# A nanobody against the helical face of an LXG domain protein

A single asparagine stood out at this site: a polar side chain set among leucines and methionines, within reach of both CDR1 and CDR3 of the starting nanobody. It belonged to the target, an LXG domain-containing protein from Eubacteriales.

Target sequence: MIKKNLKEAIEAISKVTNLFYQNKTEEGYKELENTLIVLNNTTSAISDQAQNGDETIVDQVKLNEILMQAMKALEIGDTILFSDIFEYELKELFTEAINADIL

Starting nanobody: QVQLQESGGGSVQAGGSLKLSCAASGRNIFLFTIGWFRQAPGQDREFVATIRASGRTEYADSVKGRFTISRDNAKNTGYLQMNSLKPEDTAVYYCAASLGGARGDESDYAYWGQGTQVTVSS

Modelled complex:
Amino acid sequence: MIKKNLKEAIEAISKVTNLFYQNKTEEGYKELENTLIVLNNTTSAISDQAQNGDETIVDQVKLNEILMQAMKALEIGDTILFSDIFEYELKELFTEAINADIL
Amino acid sequence: QVQLQESGGGSVQAGGSLKLSCAASGRNIFLFTIGWFRQAPGQDREFVATIRASGRTEYADSVKGRFTISRDNAKNTGYLQMNSLKPEDTAVYYCAASLGGARGDESDYAYWGQGTQVTVSS
């Protein structure tokens, strides 16, 4: 179920952003490798849901825009900006999707 | 599922330059690690370069200072700029992609292109 993937992604986001906010930069980059695996699984599940004609609960256009902005922050080494995008845009997108489906 | 297609191969004299492209389709690859490998006749496939989603790069010793891996996530494409080419760079070059974590080990890569021939004449 896609909600399980979304919850795992939210946890992974928090784990990596907490490390970067604490200035544990190398630990953050090490954790980021796991975070990217989880996010790849999550984005694959979202894409499969859409391709199968199922009702999707995550806006893929917005998701891709958020992820692109976050990767641009990493390209310039700005791990705090990356973490802000992950914490306040990406995590919020997934949280809203989970909460909207509960009703 | 991701499909990768290399382009930009060809023949060049020693000292010349080529730029390879790896166009991806099926899914956005900006969370993936992109790798380049090569295989000369009668040899095992060998690691050339990798670029992680974070932008961090690694290179085989034999190409350091001559080759530059890059990516353009907006175009869903990876690149390998090859300068100061030598006859020993002659090989089929393969683009590969992994779901994070991958290094110089080809077993870490889930998706592979068909390869593009690079031939360097003396």

All structures and changes in binding described here were computed, and none was measured. Numbering is sequential along each chain and follows no antibody scheme.

The asparagine was the target's Asn40, and the binder's Leu31, Phe32 and Leu99 rested against it. The binder's Phe30 and Leu31 together covered a hydrophobic patch formed by the target's Leu39, Leu67, Met68 and Met71. In CDR2, Arg52 and Arg56 made salt bridges to the target's Glu33 and Glu26, respectively. Each candidate was built on the running best and compared with it, and all substitutions were in the binder.

## Loop positions around the helical face

The N28Q substitution was predicted to be about neutral with respect to affinity. In CDR1, Asn28 had grazed the target's Asn64, and the longer glutamine grazed Met68 instead. The binder's Leu31 lost its backbone hydrogen bond to Asn40 and framework Asn73 left Met68, apparently at little cost. The starting design remained the running best.

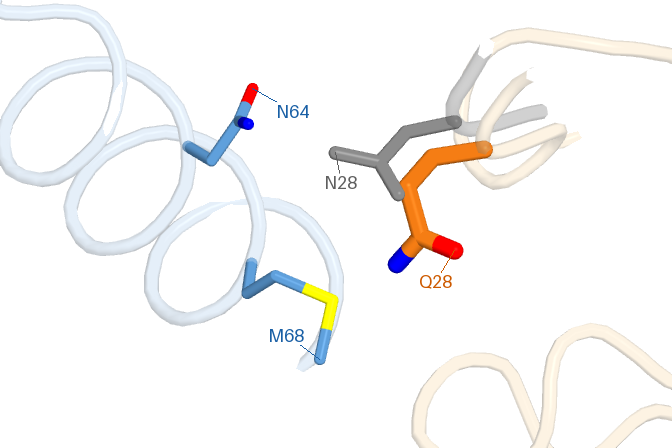
N28Q beside the target's Asn64 and Met68, with the old side chain gray, the new one orange and target residues blue. Each close-up shows one of several predicted models, with close polar atoms joined by dashes; the text follows the consensus of the predictions, so the two can differ.

For mutant A53L, predicted target binding was greatly diminished. Ala53 in CDR2 had lightly touched the target's Leu36 and Met71, and the leucine variant could not be placed reliably. Although the surroundings were hydrophobic, they may have left too little room for leucine.

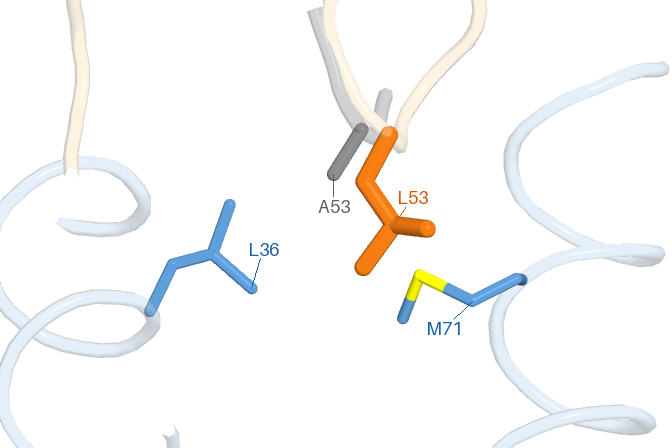
A53L laid onto the earlier design's pose, near the target's Leu36 and Met71.

Following G100I, the modelled complex was less stable. Gly100 in CDR3 had just reached the target's Ile37. The variant had no dependable binding mode, so contacts could not explain the loss, though a β-branched residue may have constrained the loop.

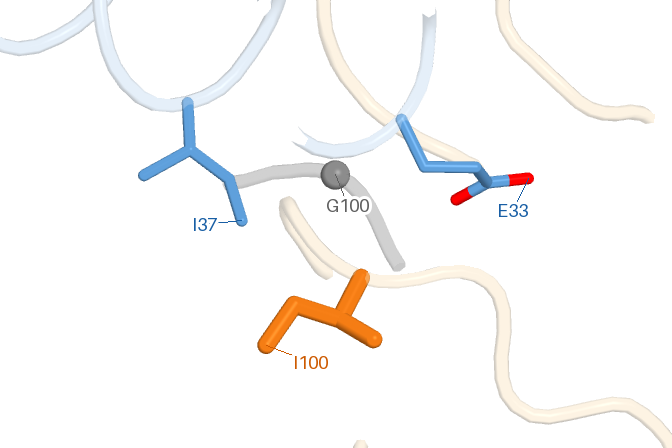
G100I near the target's Glu33 and Ile37.

## CDR1 and the hydrophobic patch

The F30L substitution enhanced predicted affinity and was carried forward. Phe30 had lain against the target's Asn64, Leu67 and Met68, whereas leucine exchanged Asn64 for Met71, a plausibly better partner for an aliphatic side chain. The binder's Arg27 gained a hydrogen bond to Asn40, while Leu31 gave up its Met71 contact and its backbone bond to Asn40.

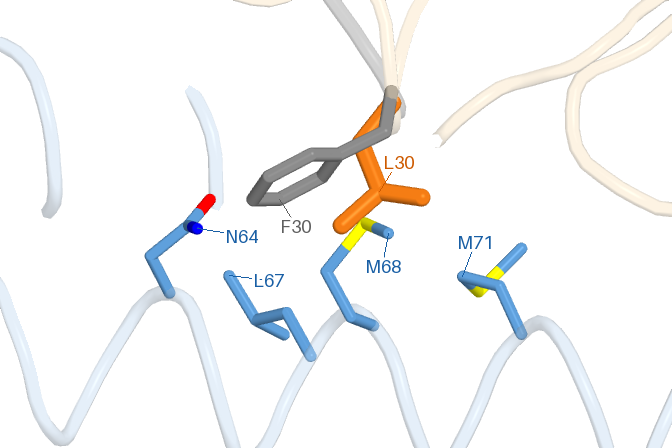
F30L with the target's Asn64, Leu67, Met68 and Met71.

In mutant L31K, computed binding was sharply diminished. Leu31 had nestled against the target's Leu39, Asn40 and Leu67, and no trustworthy arrangement emerged with lysine. Burying a charge in this largely nonpolar spot was the likely penalty.

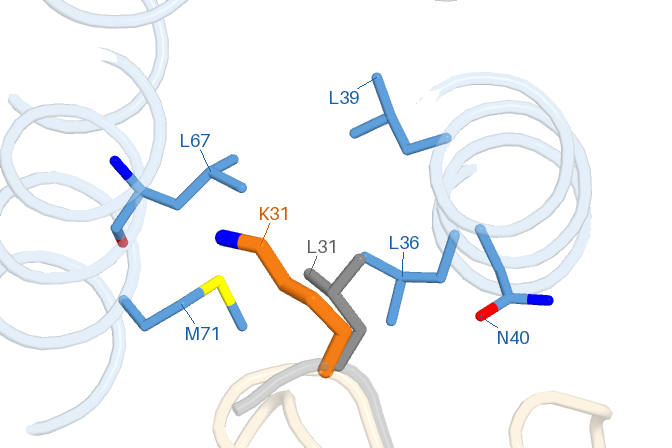
L31K laid onto the earlier design's pose, with the target's Leu36, Leu39, Asn40, Leu67 and Met71.

Following R27L, the complex was predicted to be much less stable. Arg27 had hydrogen-bonded to the target's Asn40 and Thr43, which a leucine side chain cannot do, and Leu27 only brushed Asn40 and Ser44. The binder moved, with its Arg52 trading Glu33 for Glu75 and its Leu30 leaving Met71. The arginine's polar contacts had probably helped to position CDR1.

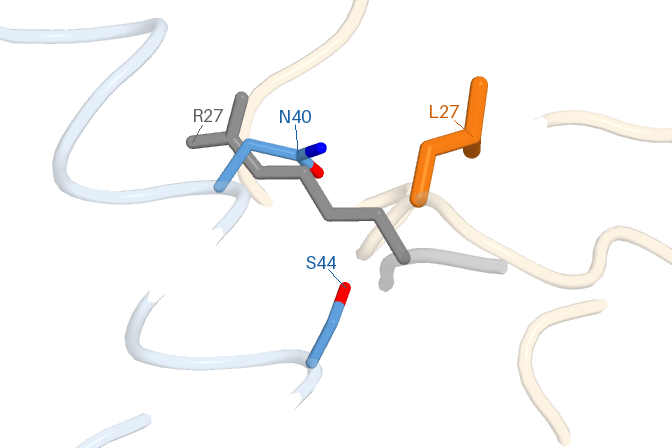
R27L with the target's Asn40 and Ser44, the old binder laid onto the new pose.

The A53L substitution, now on the F30L background, again greatly reduced predicted affinity. Alanine's light contact with the target's Leu36 and Met71 once more gave way to an uncertain placement, consistent with limited space.

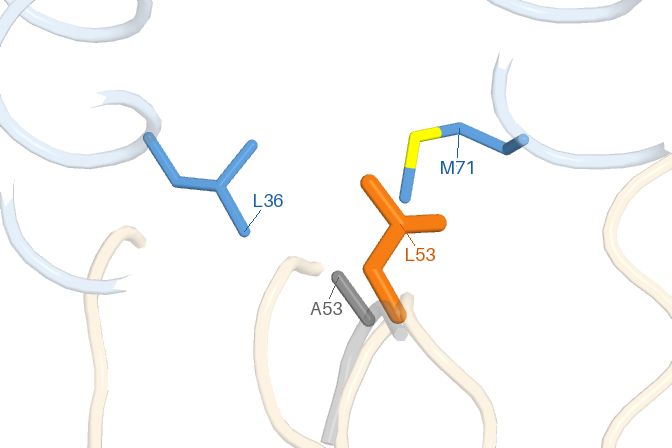
A53L overlaid on the earlier design's pose, beside the target's Leu36 and Met71.

With mutant L31F, modelled binding was enhanced, and this candidate became the running best. Phenylalanine kept leucine's contacts with the target's Leu39, Asn40 and Leu67 and also reached Leu36. The larger ring seemed to fill the hydrophobic space more completely in this pose.

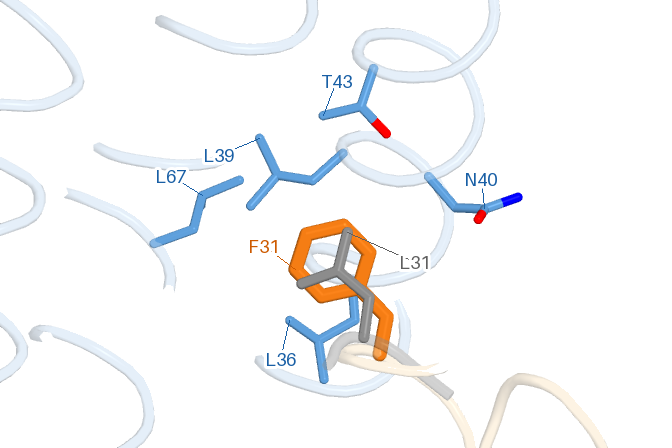
L31F among the target's Leu36, Leu39, Asn40, Thr43 and Leu67.

## The three loops, from the patch to the acidic flank

Following L99E, the computed complex was far less stable. Leu99 in CDR3 had leaned on the target's Asn40, while glutamate made only glancing contact with it and Ile37. A carboxylate was probably costly to shield from water here, with no positive partner among its contacts.

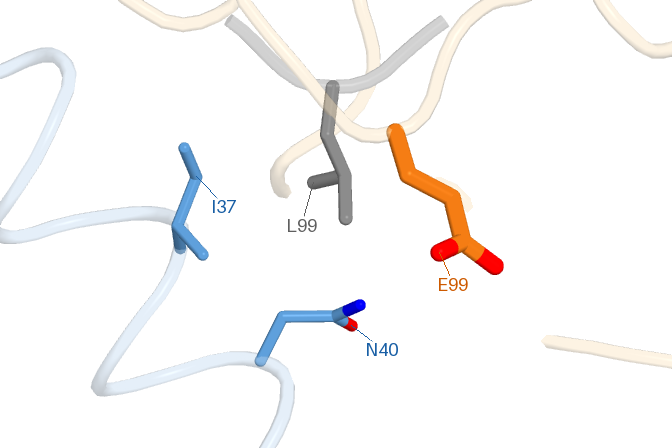
L99E beside the target's Ile37 and Asn40.

The combined L30V/F31L/R56I/G100S substitutions strongly reduced predicted affinity. Val30 still covered the target's Leu67 and Met71 and added Met68, while Leu31 lost Leu36 but made a backbone hydrogen bond to Asn40. Ile56 kept neither the arginine's salt bridge to Glu26 nor its contact with Tyr29. Ser100 found no lasting partner, and the binder's Gly101 lost its backbone bond to Glu33. Weaker attachment along this acidic flank may have mattered, but no single substitution could be blamed.

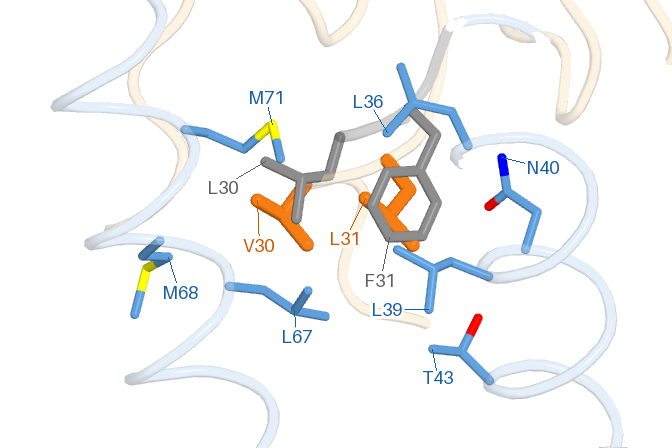
F31L and L30V with the target's Leu36, Leu39, Asn40, Thr43, Leu67, Met68 and Met71.

For mutant R56W, predicted binding was diminished. Arg56 had paired with the target's Glu26 and lain against Tyr29, but tryptophan held no persistent contact, and the bond from the binder's Gly101 to Glu33 disappeared again. In this pose, aromatic bulk was apparently no replacement for the charge pair.

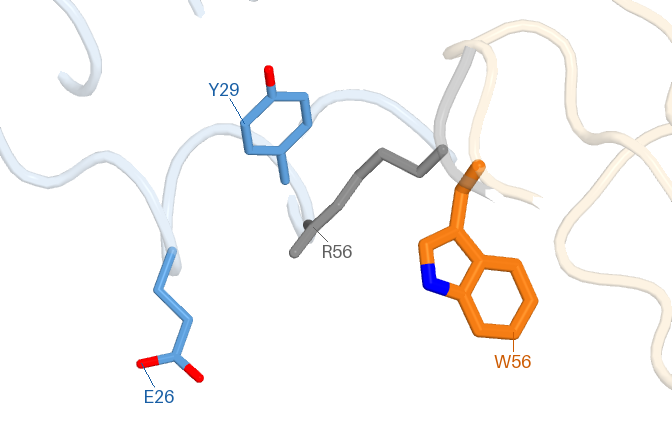
R56W near the target's Glu26 and Tyr29.

Following F31Y, the complex was predicted to be much less stable. Phe31 had sat among the target's Leu36, Leu39, Asn40 and Leu67, and the tyrosine variant could not be positioned with confidence. The added hydroxyl may have been crowded or left without a partner among the leucines.

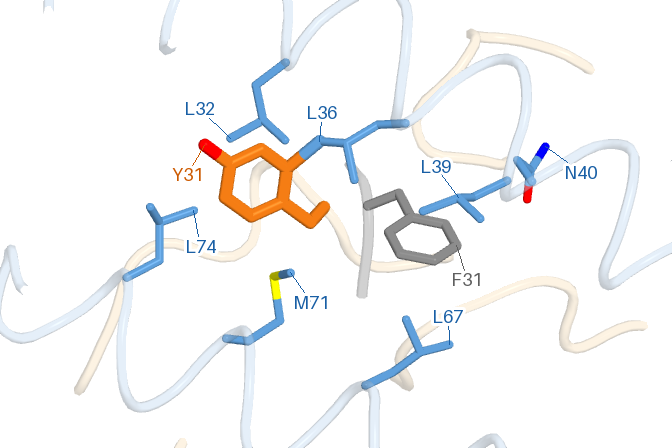
F31Y with the target's Leu32, Leu36, Leu39, Asn40, Leu67, Met71 and Leu74.

The L30V/F31L/R52G/G100M substitutions together enhanced predicted affinity and gave a new running best, seated differently on the target. Val30 moved from Leu67 and Met71 to Thr43 and Asn64, while Leu31 lay against Leu39, Leu67 and Met71. Gly52 gave up the arginine's salt bridge to Glu33, and Met100 now rested against that glutamate. The binder's Arg56 left Glu26 and Tyr29, but its Arg27 gained a hydrogen bond to Asn41, and its Asn28 bonded to Asn40 and Thr43.

These new CDR1 bonds may have outweighed the lost salt bridges. L30V/F31L had also been part of the earlier, unfavorable combination, so context mattered and no one substitution could take the credit.

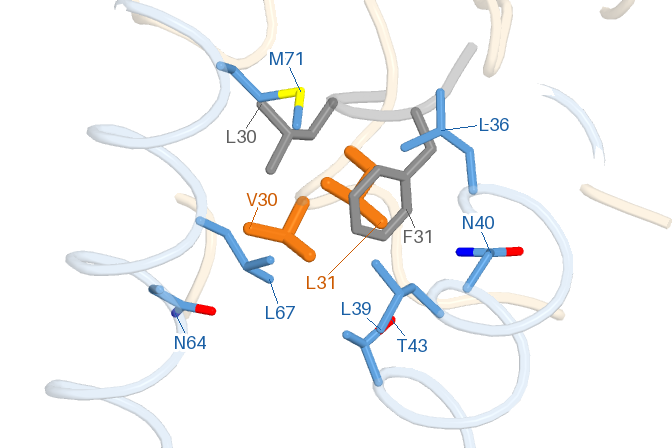
F31L and L30V with the target's Leu36, Leu39, Asn40, Thr43, Asn64, Leu67 and Met71.

## The surface around Asn40

In mutant V30A, modelled binding was greatly diminished. Val30 had fitted against the target's Thr43 and Asn64, whereas alanine scarcely reached Asn64. Removing valine's methyl groups presumably left a gap.

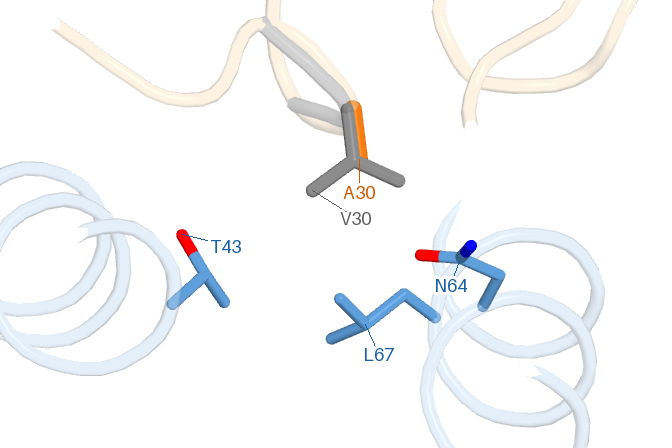
V30A near the target's Thr43, Asn64 and Leu67.

Following N28T/S54T/L99E/M100S, the predicted complex was far less stable and the binder was displaced. Asn28 had hydrogen-bonded to the target's Asn40 and Ser44 through backbone atoms, and also to Thr43 and Ser47, while Thr28 merely lay against Asn64. Ser54 had contacted Met71 and Lys72 and bonded to Glu75, but Thr54 only skimmed the surface. Glu99 kept Asn40 yet lost Leu36 and Ile37, and Ser100 lost Glu33. With all three loops affected, the cost could not be apportioned.

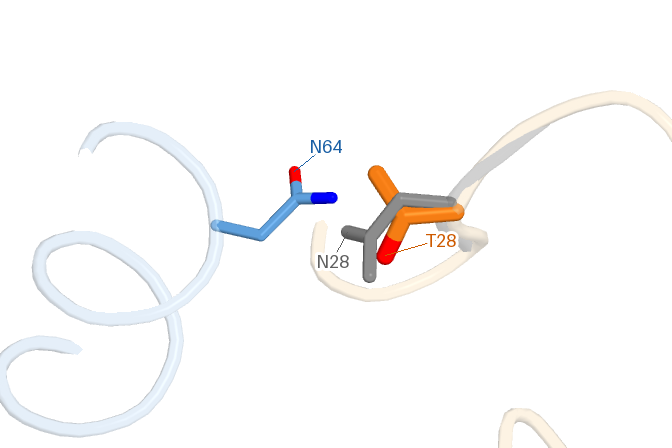
N28T beside the target's Asn64, the old binder laid onto the new pose.

The L31F substitution this time sharply reduced predicted affinity. Leu31 had been seated against the target's Leu39, Leu67 and Met71, and phenylalanine yielded no reliable complex. The ring that had helped earlier probably no longer fitted once the binder had moved.

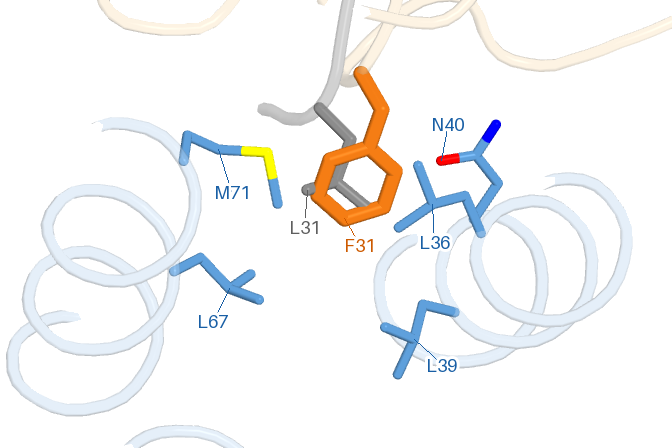
L31F with the target's Leu36, Leu39, Asn40, Leu67 and Met71.

For mutant L99E, computed binding was again greatly diminished. Leu99 had spanned the target's Leu36, Ile37 and Asn40, while glutamate retained only Asn40, adding a backbone hydrogen bond to it. The binder slid, breaking the bond from its Arg27 to Asn41 and those from its Asn28 to Asn40 and Thr43. New polar contacts elsewhere did not appear to compensate. This substitution alone was thus enough for a large loss, leaving the role of its three earlier companions uncertain.

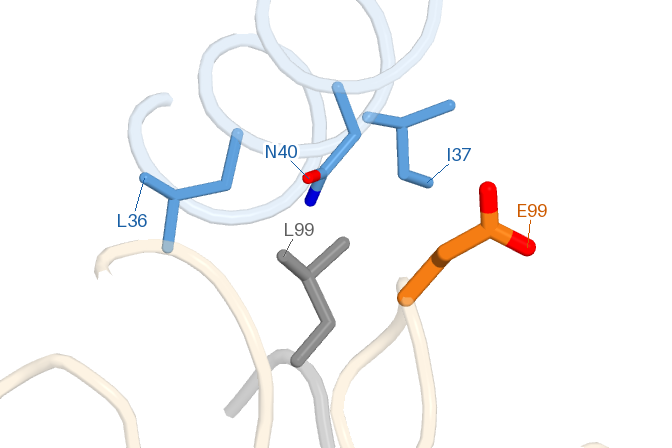
L99E with the target's Leu36, Ile37 and Asn40.

## The resulting complex

The best design overall came from L30V/F31L/R52G/G100M. Because position 31 had returned to leucine, it differed from the start by F30V/R52G/G100M. Its interface was modelled with confidence, and it was predicted to bind far better than the starting nanobody.

Final sequence: QVQLQESGGGSVQAGGSLKLSCAASGRNIVLFTIGWFRQAPGQDREFVATIGASGRTEYADSVKGRFTISRDNAKNTGYLQMNSLKPEDTAVYYCAASLMGARGDESDYAYWGQGTQVTVSS

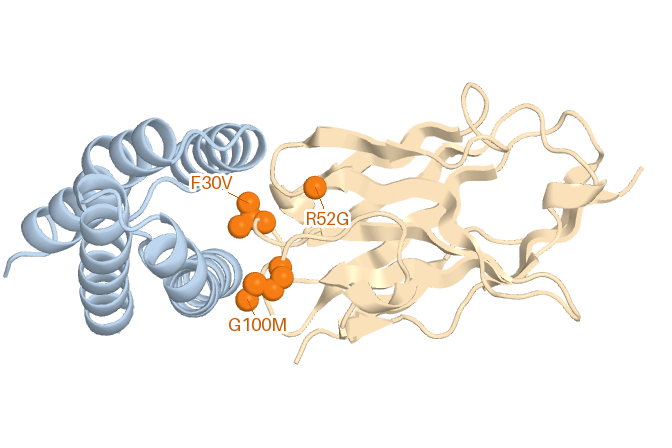
The whole final complex, with the target pale blue, the binder pale orange and side chains that differ from the start as orange spheres.

## What this target wants from a binder

The predictions favored hydrogen bonding around the target's Asn40, alongside closely fitted hydrophobic contacts. The binder's Arg27 and Asn28 supplied the bonds, to Asn40, Asn41, Thr43, Ser44 and Ser47, although Asn28 took that role only in the later pose. Position 31 needed a nonpolar side chain against the target's Leu39 and Leu67: phenylalanine in the earlier pose, leucine in the final one. Position 30 suited a medium aliphatic residue, and position 99 a leucine over the target's Leu36, Ile37 and Asn40.

In CDR2, the models favored a small residue at 53 beside the target's Met71, with Ser54 bonding to Glu75. The salt bridges to Glu26 and Glu33 were dispensable once the binder was reseated, but Gly52 and Met100 were supported only as part of a combination.

The predictions argued against lysine or tyrosine at 31, glutamate at 99, leucine at 27 or 53 and alanine at 30. In the earlier poses, they also disfavored tryptophan at 56 and isoleucine at 100. Side-chain size preferences need rechecking whenever the binder moves on the target.